Q: The target is the CRISPR-associated protein Csx3: MIEFKVKELGGFTVVHFELNGEIRSSILGKLNPPEVKGTKGVVLSGRGPIWLYGFLVHFYHYTRWVATYDPRLGGAVIIASHWPGVQPGDVVELNLEEVLEDV

The starting binder is a nanobody: EVQLVESGGGLVQAGGSLRLSCAASGFTLRSLQNGWYRQAPGKQRVVVASIGSDGIIEYANSVKGRFTISRDNAKNTVYLQMNSLKPEDTAVYYCARFGKEDGRLKLSWGQGTQVTVSS

Folding the sequences together gives this model.
Amino acid sequence: MIEFKVKELGGFTVVHFELNGEIRSSILGKLNPPEVKGTKGVVLSGRGPIWLYGFLVHFYHYTRWVATYDPRLGGAVIIASHWPGVQPGDVVELNLEEVLEDV
Amino acid sequence: EVQLVESGGGLVQAGGSLRLSCAASGFTLRSLQNGWYRQAPGKQRVVVASIGSDGIIEYANSVKGRFTISRDNAKNTVYLQMNSLKPEDTAVYYCARFGKEDGRLKLSWGQGTQVTVSS
Repeated sequence: MIEFKVKELGGFTVVHFELNGEIRSSILGKLNPPEVKGTKGVVLSGRGPIWLYGFLVHFYHYTRWVATYDPRLGGAVIIASHWPGVQPGDVVELNLEEVLEDV
Repeated sequence: EVQLVESGGGLVQAGGSLRLSCAASGFTLRSLQNGWYRQAPGKQRVVVASIGSDGIIEYANSVKGRFTISRDNAKNTVYLQMNSLKPEDTAVYYCARFGKEDGRLKLSWGQGTQVTVSS
């Protein structure tokens, strides 16, 4: 079971997933990740297998840029970008805990 | 380091207008996106309007037709013209800048300016 949380920020949207139990790769044929504004970048976060991240990065290719969160960096690494001035390897600073806080 | 300073908030009667300004200082950096956000007491900060380096402008549905975002790149200043104000527009308004500093992409915030709309 995969659940998604979406938080819009200024300049990007955070798409966070949570896995409840084991998942099989066959889920990709049914997976319908949340739509986000294509005029912004997207930050992906969550604990999951490498192939899930590969799928999600590809799914969100329509956005301005796609990044994956790395807590060791205190931010998200840009994987792909369609926006001048943003290139793969750039780091988007964010505090994931603050972004995901439900208040 | 980029500093953002909001001004133009205050008390206004319903139906009135205010113009918020957000001046950026510190050093010259091109913004990828600028925006205005607001936070009512006890609620989360939400986006009101944004303007991208590509010129694309987006508004929250609750303010479309009443608010206008604009940017003067020569002055490093972003504006929010707020017309036909309603009591539900009462909030602290923050400007925000998303841009690249020292090889990192940062979302920076101003200190906030109070807007109070009386009925």

Where do they meet?

A: The site includes Csx3's Leu9–Phe12 turn, basic Lys37, Lys40 and Arg64, a loop bearing Trp83 and Val86, and the Asp90–Glu93 strand. All structures and binding outcomes here are computed, not measured. Numbering is sequential along each chain, not by an antibody scheme.

Q: What do Gly103Glu, Arg104Pro and Leu107Phe do in the binder's CDR3?

A: Gly103 grazes target Asp90 and Val91, Arg104 contacts target Leu73 and Val91 and salt-bridges Glu93, and Leu107 rests on target Gly10. Computed binding goes down sharply, leaving no reliable pose. Proline may distort the backbone besides removing a salt bridge, but the mutations' effects cannot be separated.

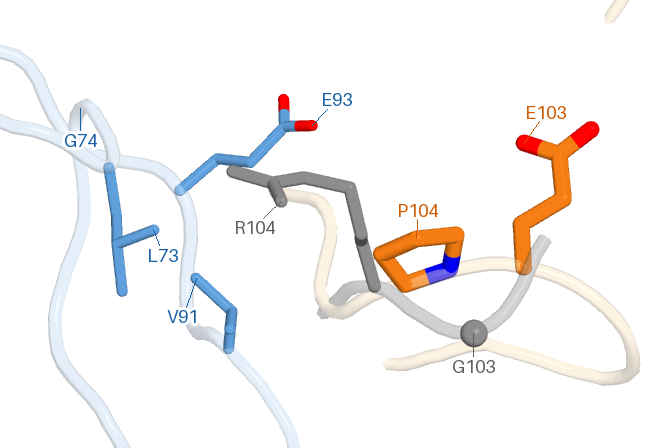
Arg104Pro and Gly103Glu are overlaid on the earlier pose near target Leu73, Val91 and Glu93, with old side chains gray, new ones orange and target residues blue. Dashes in these pictures mark polar contacts in a single prediction; some don't hold up in repeat predictions, and the text doesn't count them.

Q: What about Phe98Leu?

A: In CDR3, Phe98 lies against target Gly11, Phe12, Trp65 and Val92. The variant is predicted to bind better and becomes the running best. Leu98 keeps Gly11 and Phe12, while binder Leu105 exchanges target Ile78 for Trp65 and Asp90. The smaller side chain may let Leu105 settle more comfortably.

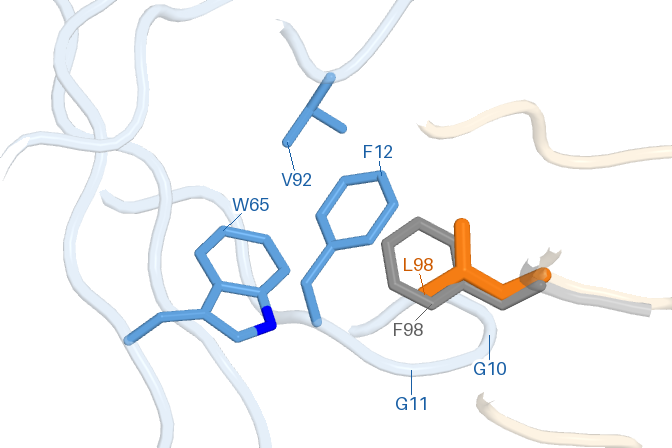
Phe98Leu is shown with target Gly11, Phe12, Trp65 and Val92.

Q: And Asp54Tyr, in CDR2?

A: Asp54 forms a salt bridge with target Arg64 and touches Trp83. This variant is a poorer predicted binder. Tyrosine leans on target Pro84 instead, which probably cannot repay the lost charge pair.

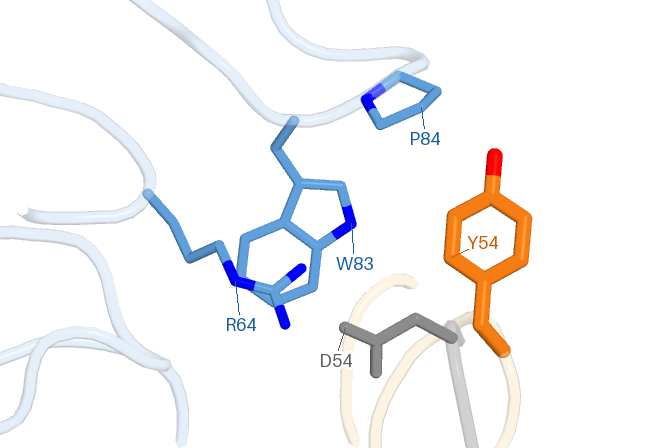
Asp54Tyr is shown with target Arg64, Trp83 and Pro84.

Q: How does Leu105Lys fare?

A: CDR3's Leu105 nestles against target Trp65, Val86, Asp90 and Val92, and its backbone hydrogen-bonds to those of Val91 and Glu93. The mutation is predicted to be severely damaging. No dependable pose emerges, plausibly because burying a charge among largely nonpolar side chains is costly.

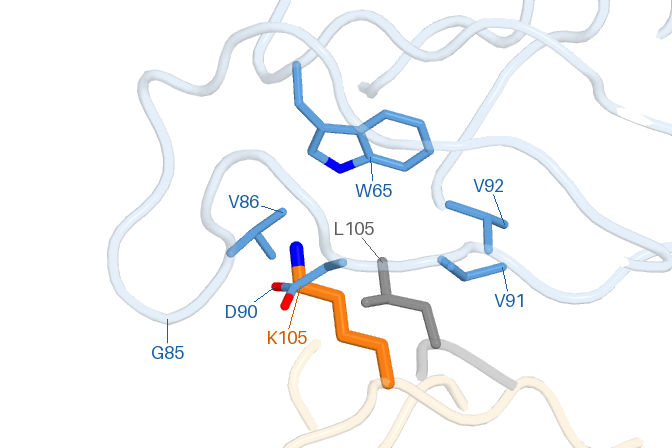
Leu105Lys is overlaid on the earlier pose near target Trp65, Val86 and Val92.

Q: What happens with Gln33Glu, in CDR1?

A: Gln33 hydrogen-bonds to the backbone of target Gly11. Computed binding goes up, so the mutation is carried forward. Glu33 retains that bond and adds a salt bridge to target Lys40, which binder Ser50 and Glu58 now engage too. This network around the lysine likely explains the gain.

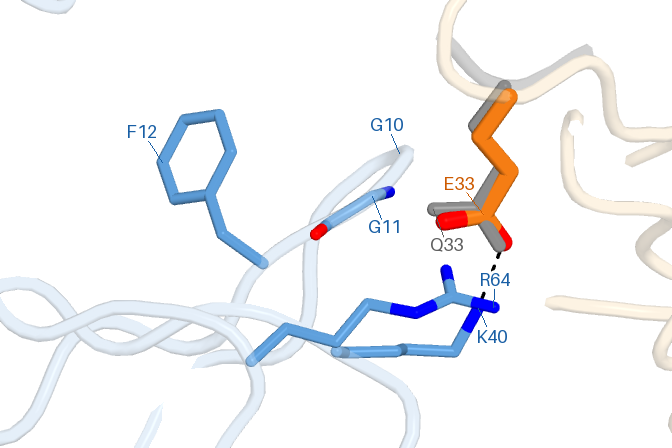
Gln33Glu is shown with target Gly11 and Lys40.

Q: What about Gly52Ser, Gly103Arg and Leu105Ile together?

A: Gly52 in CDR2 has no stable contact, Gly103 pairs its backbone with target Val91, and Leu105 occupies the nonpolar patch. The combination is predicted to be advantageous and becomes the running best. Ser52 touches target Trp83, while Arg103 adds a hydrogen bond to target Gln87 and a salt bridge to Asp90. Ile105 keeps target Val86 and Val92, and the backbone pairing survives. The added contacts may help, though no single mutation can take the credit.

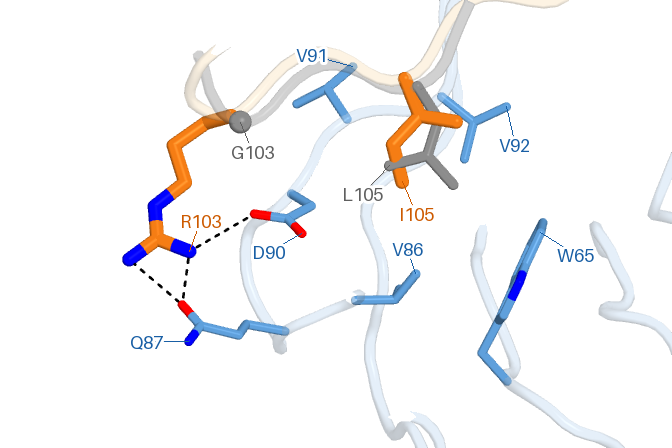
Leu105Ile and Gly103Arg are shown with target Val86, Gln87, Asp90 and Val92.

Q: And Ile56Trp, Glu58Gln and Arg103Ser?

A: In CDR2, Ile56 grazes target Arg64, while Glu58 hydrogen-bonds to target Thr39 and pairs with Lys40. Arg103 holds target Gln87 and Asp90. The variant is predicted to bind worse. Trp56 and Gln58 contact Thr39 and Ser103 keeps its backbone bond, but the salt bridges from 58 and 103 vanish, a likely cause.

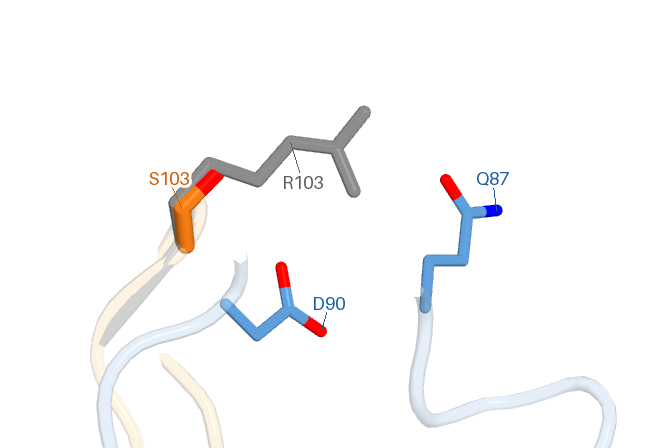
Arg103Ser is shown with target Gln87 and Asp90.

Q: What does Lys100Gly do?

A: This CDR3 lysine salt-bridges target Asp90 and hydrogen-bonds to the Gly85 backbone. Computed binding goes down. Glycine makes no lasting contact, and binder Arg104 slips off target Val91, suggesting that lysine helps anchor the loop.

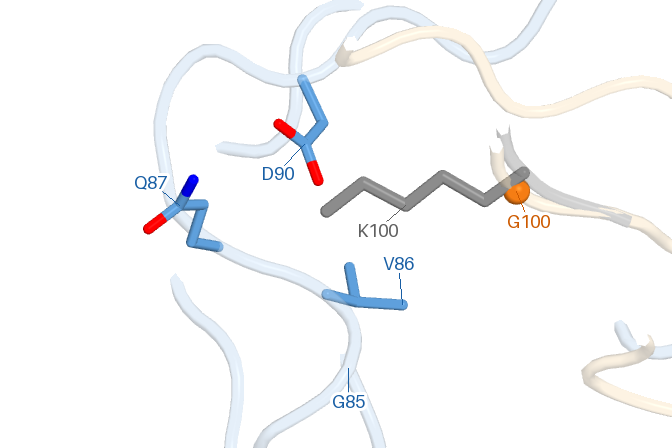
Lys100Gly is shown with target Gly85 and Asp90.

Q: How about Glu33Lys, Glu58Ser and Lys100Arg?

A: Both glutamates pair with target Lys40, and Lys100 with target Asp90. The result is a far poorer predicted binder. Arg100 preserves its salt bridge, but Lys33 turns to target Trp83 and Ser58 has no steady partner. Removing both acids beside Lys40 while adding a positive charge probably hurts.

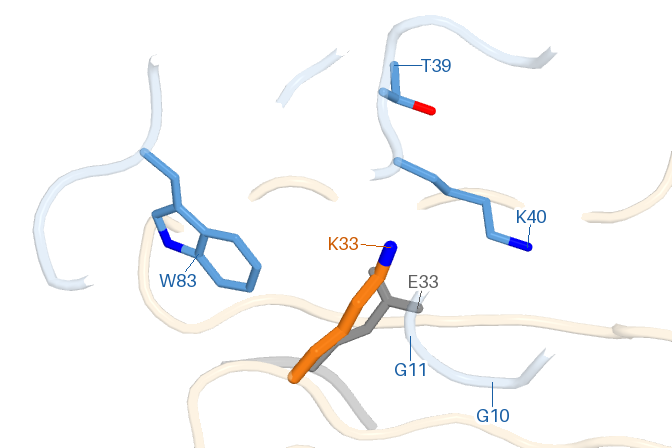
Glu33Lys is shown with target Gly11, Lys40 and Trp83.

Q: What comes of Ser52Ala, Ile56Val and Glu58Asn?

A: Ser52 touches target Trp83, Ile56 skims target Arg64, and Glu58 holds target Thr39 and Lys40. The set is predicted to be damaging. Ala52 still meets Trp83, and Val56 and Asn58 contact Thr39. However, Lys40 loses its bonds to binder positions 33, 50 and 58, which may account for the decline.

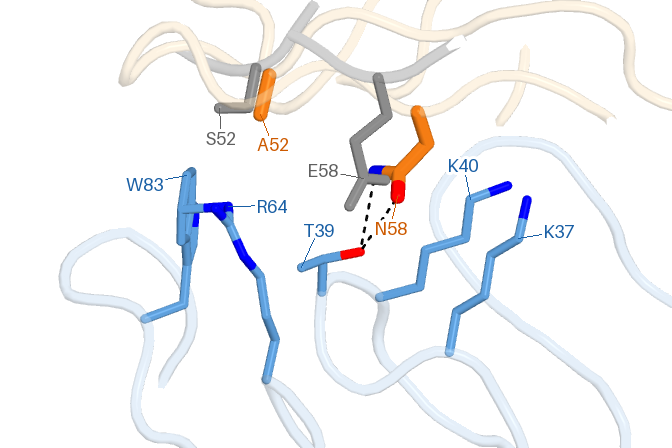
Glu58Asn and Ser52Ala are shown with target Thr39, Lys40 and Trp83.

Q: And Leu32Asp, in CDR1?

A: Leu32 rests against target Trp83 and Val86. Computed binding goes down steeply. Aspartate hydrogen-bonds to Trp83 but loses Val86, and a carboxylate presumably pays heavily for shedding water against this nonpolar surface.

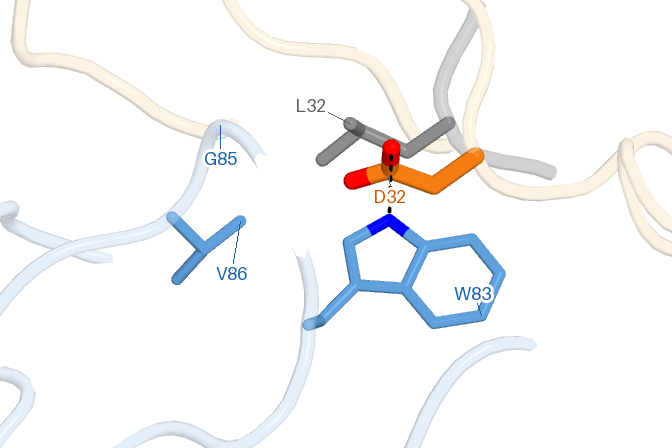
Leu32Asp is shown with target Trp83, Gly85 and Val86.

Q: What about Glu33Thr, Glu58Asp and Lys106Ser?

A: Glu33 and Glu58 share target Lys40 and hydrogen-bond to Gly11 and Thr39 respectively, while CDR3's Lys106 hardly reaches target Glu93. This variant is a better predicted binder and becomes the running best. Thr33 sits against Gly11, and Ser106 stays peripheral. Asp58 salt-bridges both target Lys37 and Lys40, despite the like charge of target Glu8 nearby. Binder framework residues Tyr37, Arg45 and Val47 make new contacts with target Gly10, Lys7 and Glu8. Asp58 may make an acid at 33 dispensable, though its effect is not isolated.

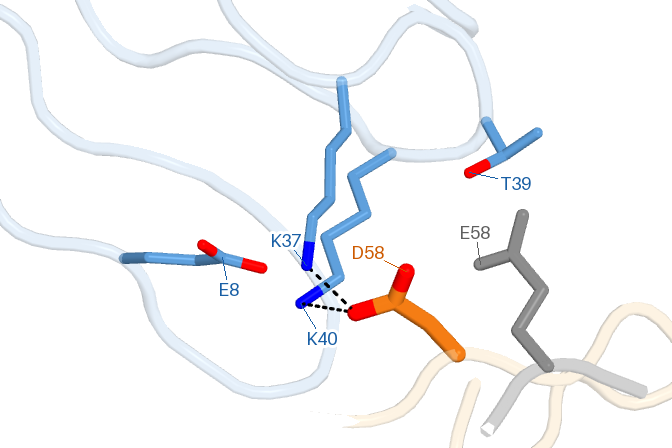
Glu58Asp is shown with target Glu8, Lys37, Thr39 and Lys40.

Q: How do Tyr59Arg, Ile105Glu and Ser106Thr fare?

A: Tyr59 in CDR2 brushes target Lys37 and Ser106 brushes target Glu93, whereas Ile105 sits on target Val86 and Val92. The variant is predicted to bind much worse and has no trustworthy pose. By analogy with Leu105Lys, the charge at 105 is the main suspect.

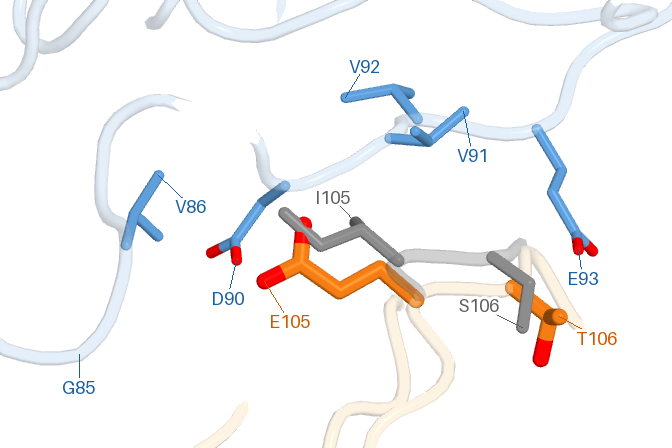
Ile105Glu and Ser106Thr are overlaid on the earlier pose near target Val86, Val92 and Glu93.

Q: What does Asp54Thr do?

A: Asp54 still pairs with target Arg64. Computed binding goes down. Threonine only skims Arg64, and binder Leu32 loses target Trp83. As with tyrosine, the missing negative charge is the likely reason.

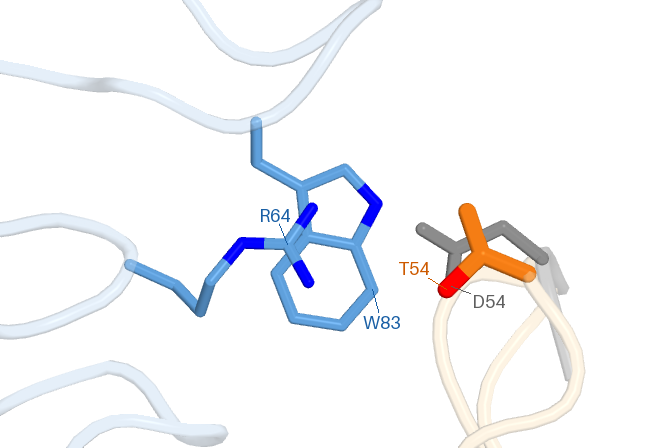
Asp54Thr is shown with target Arg64 and Trp83.

Q: And Ser53His, Asp54Ala and Asp58Thr?

A: In CDR2, Ser53 grazes target Trp83, while the aspartates pair with target Arg64, Lys37 and Lys40. These mutations are predicted to be highly damaging. His53 and Ala54 find no stable partner, and Thr58 scarcely reaches target Thr39 and Lys40. Losing these salt bridges together plausibly explains the large drop.

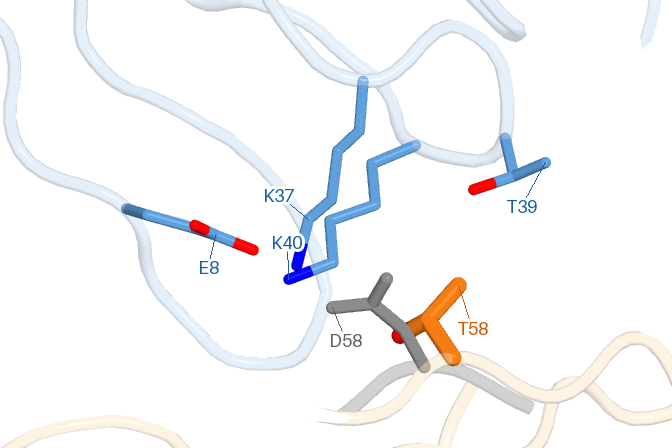
Asp58Thr is shown with target Lys37, Thr39 and Lys40.

Q: What does Leu32Asp do in the current running best?

A: Leu32 again lies on target Trp83 and Val86. The variant is predicted to bind far worse. Here aspartate makes only glancing contact with Trp83, reinforcing the inference that this spot suits a nonpolar side chain.

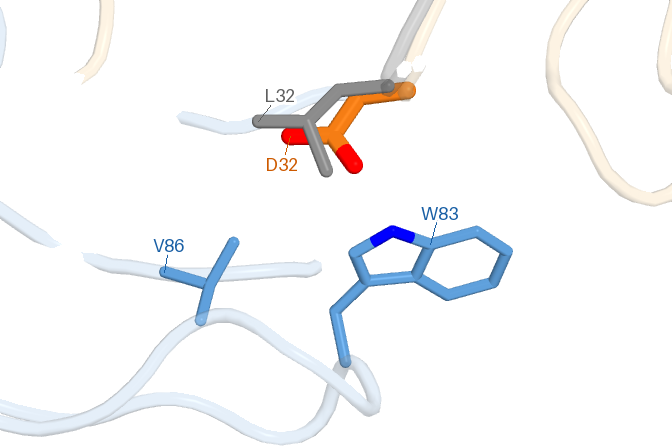
Leu32Asp is shown with target Trp83 and Val86.

Q: Which design comes out best overall?

A: The one carrying Gln33Thr, Gly52Ser, Glu58Asp, Phe98Leu, Gly103Arg, Leu105Ile and Lys106Ser. It is predicted to bind far better than the start, with a confidently modeled interface.

Its sequence is: EVQLVESGGGLVQAGGSLRLSCAASGFTLRSLTNGWYRQAPGKQRVVVASISSDGIIDYANSVKGRFTISRDNAKNTVYLQMNSLKPEDTAVYYCARLGKEDRRISLSWGQGTQVTVSS

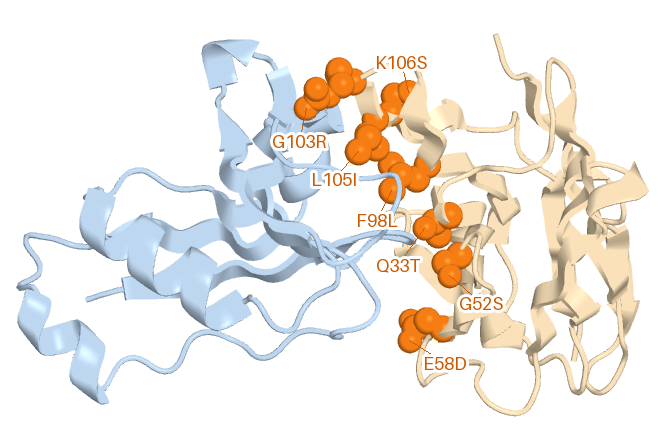
The final complex shows the target in pale blue and the binder in pale orange, with side chains that differ from the start as orange spheres.

Q: What does this target want from a binder?

A: The predictions favor nonpolar anchors flanked by complementary charges. The binder's anchors are Leu32 on target Trp83 and Val86, leucine rather than phenylalanine at 98 by target Phe12, and isoleucine or leucine at 105 on target Val86 and Val92, where CDR3 pairs its backbone with the target strand.

Around these, they favor binder acids at 54 and 58 facing target Arg64, Lys37 and Lys40, and basic residues at 100, 103 and 104 facing target Asp90 and Glu93. The evidence for 58, 103 and 104 comes only from combined mutations. They disfavor charge at 105, aspartate at 32 and neutral replacements at those five charged positions, and, less certainly, lysine at 33 and proline at 104.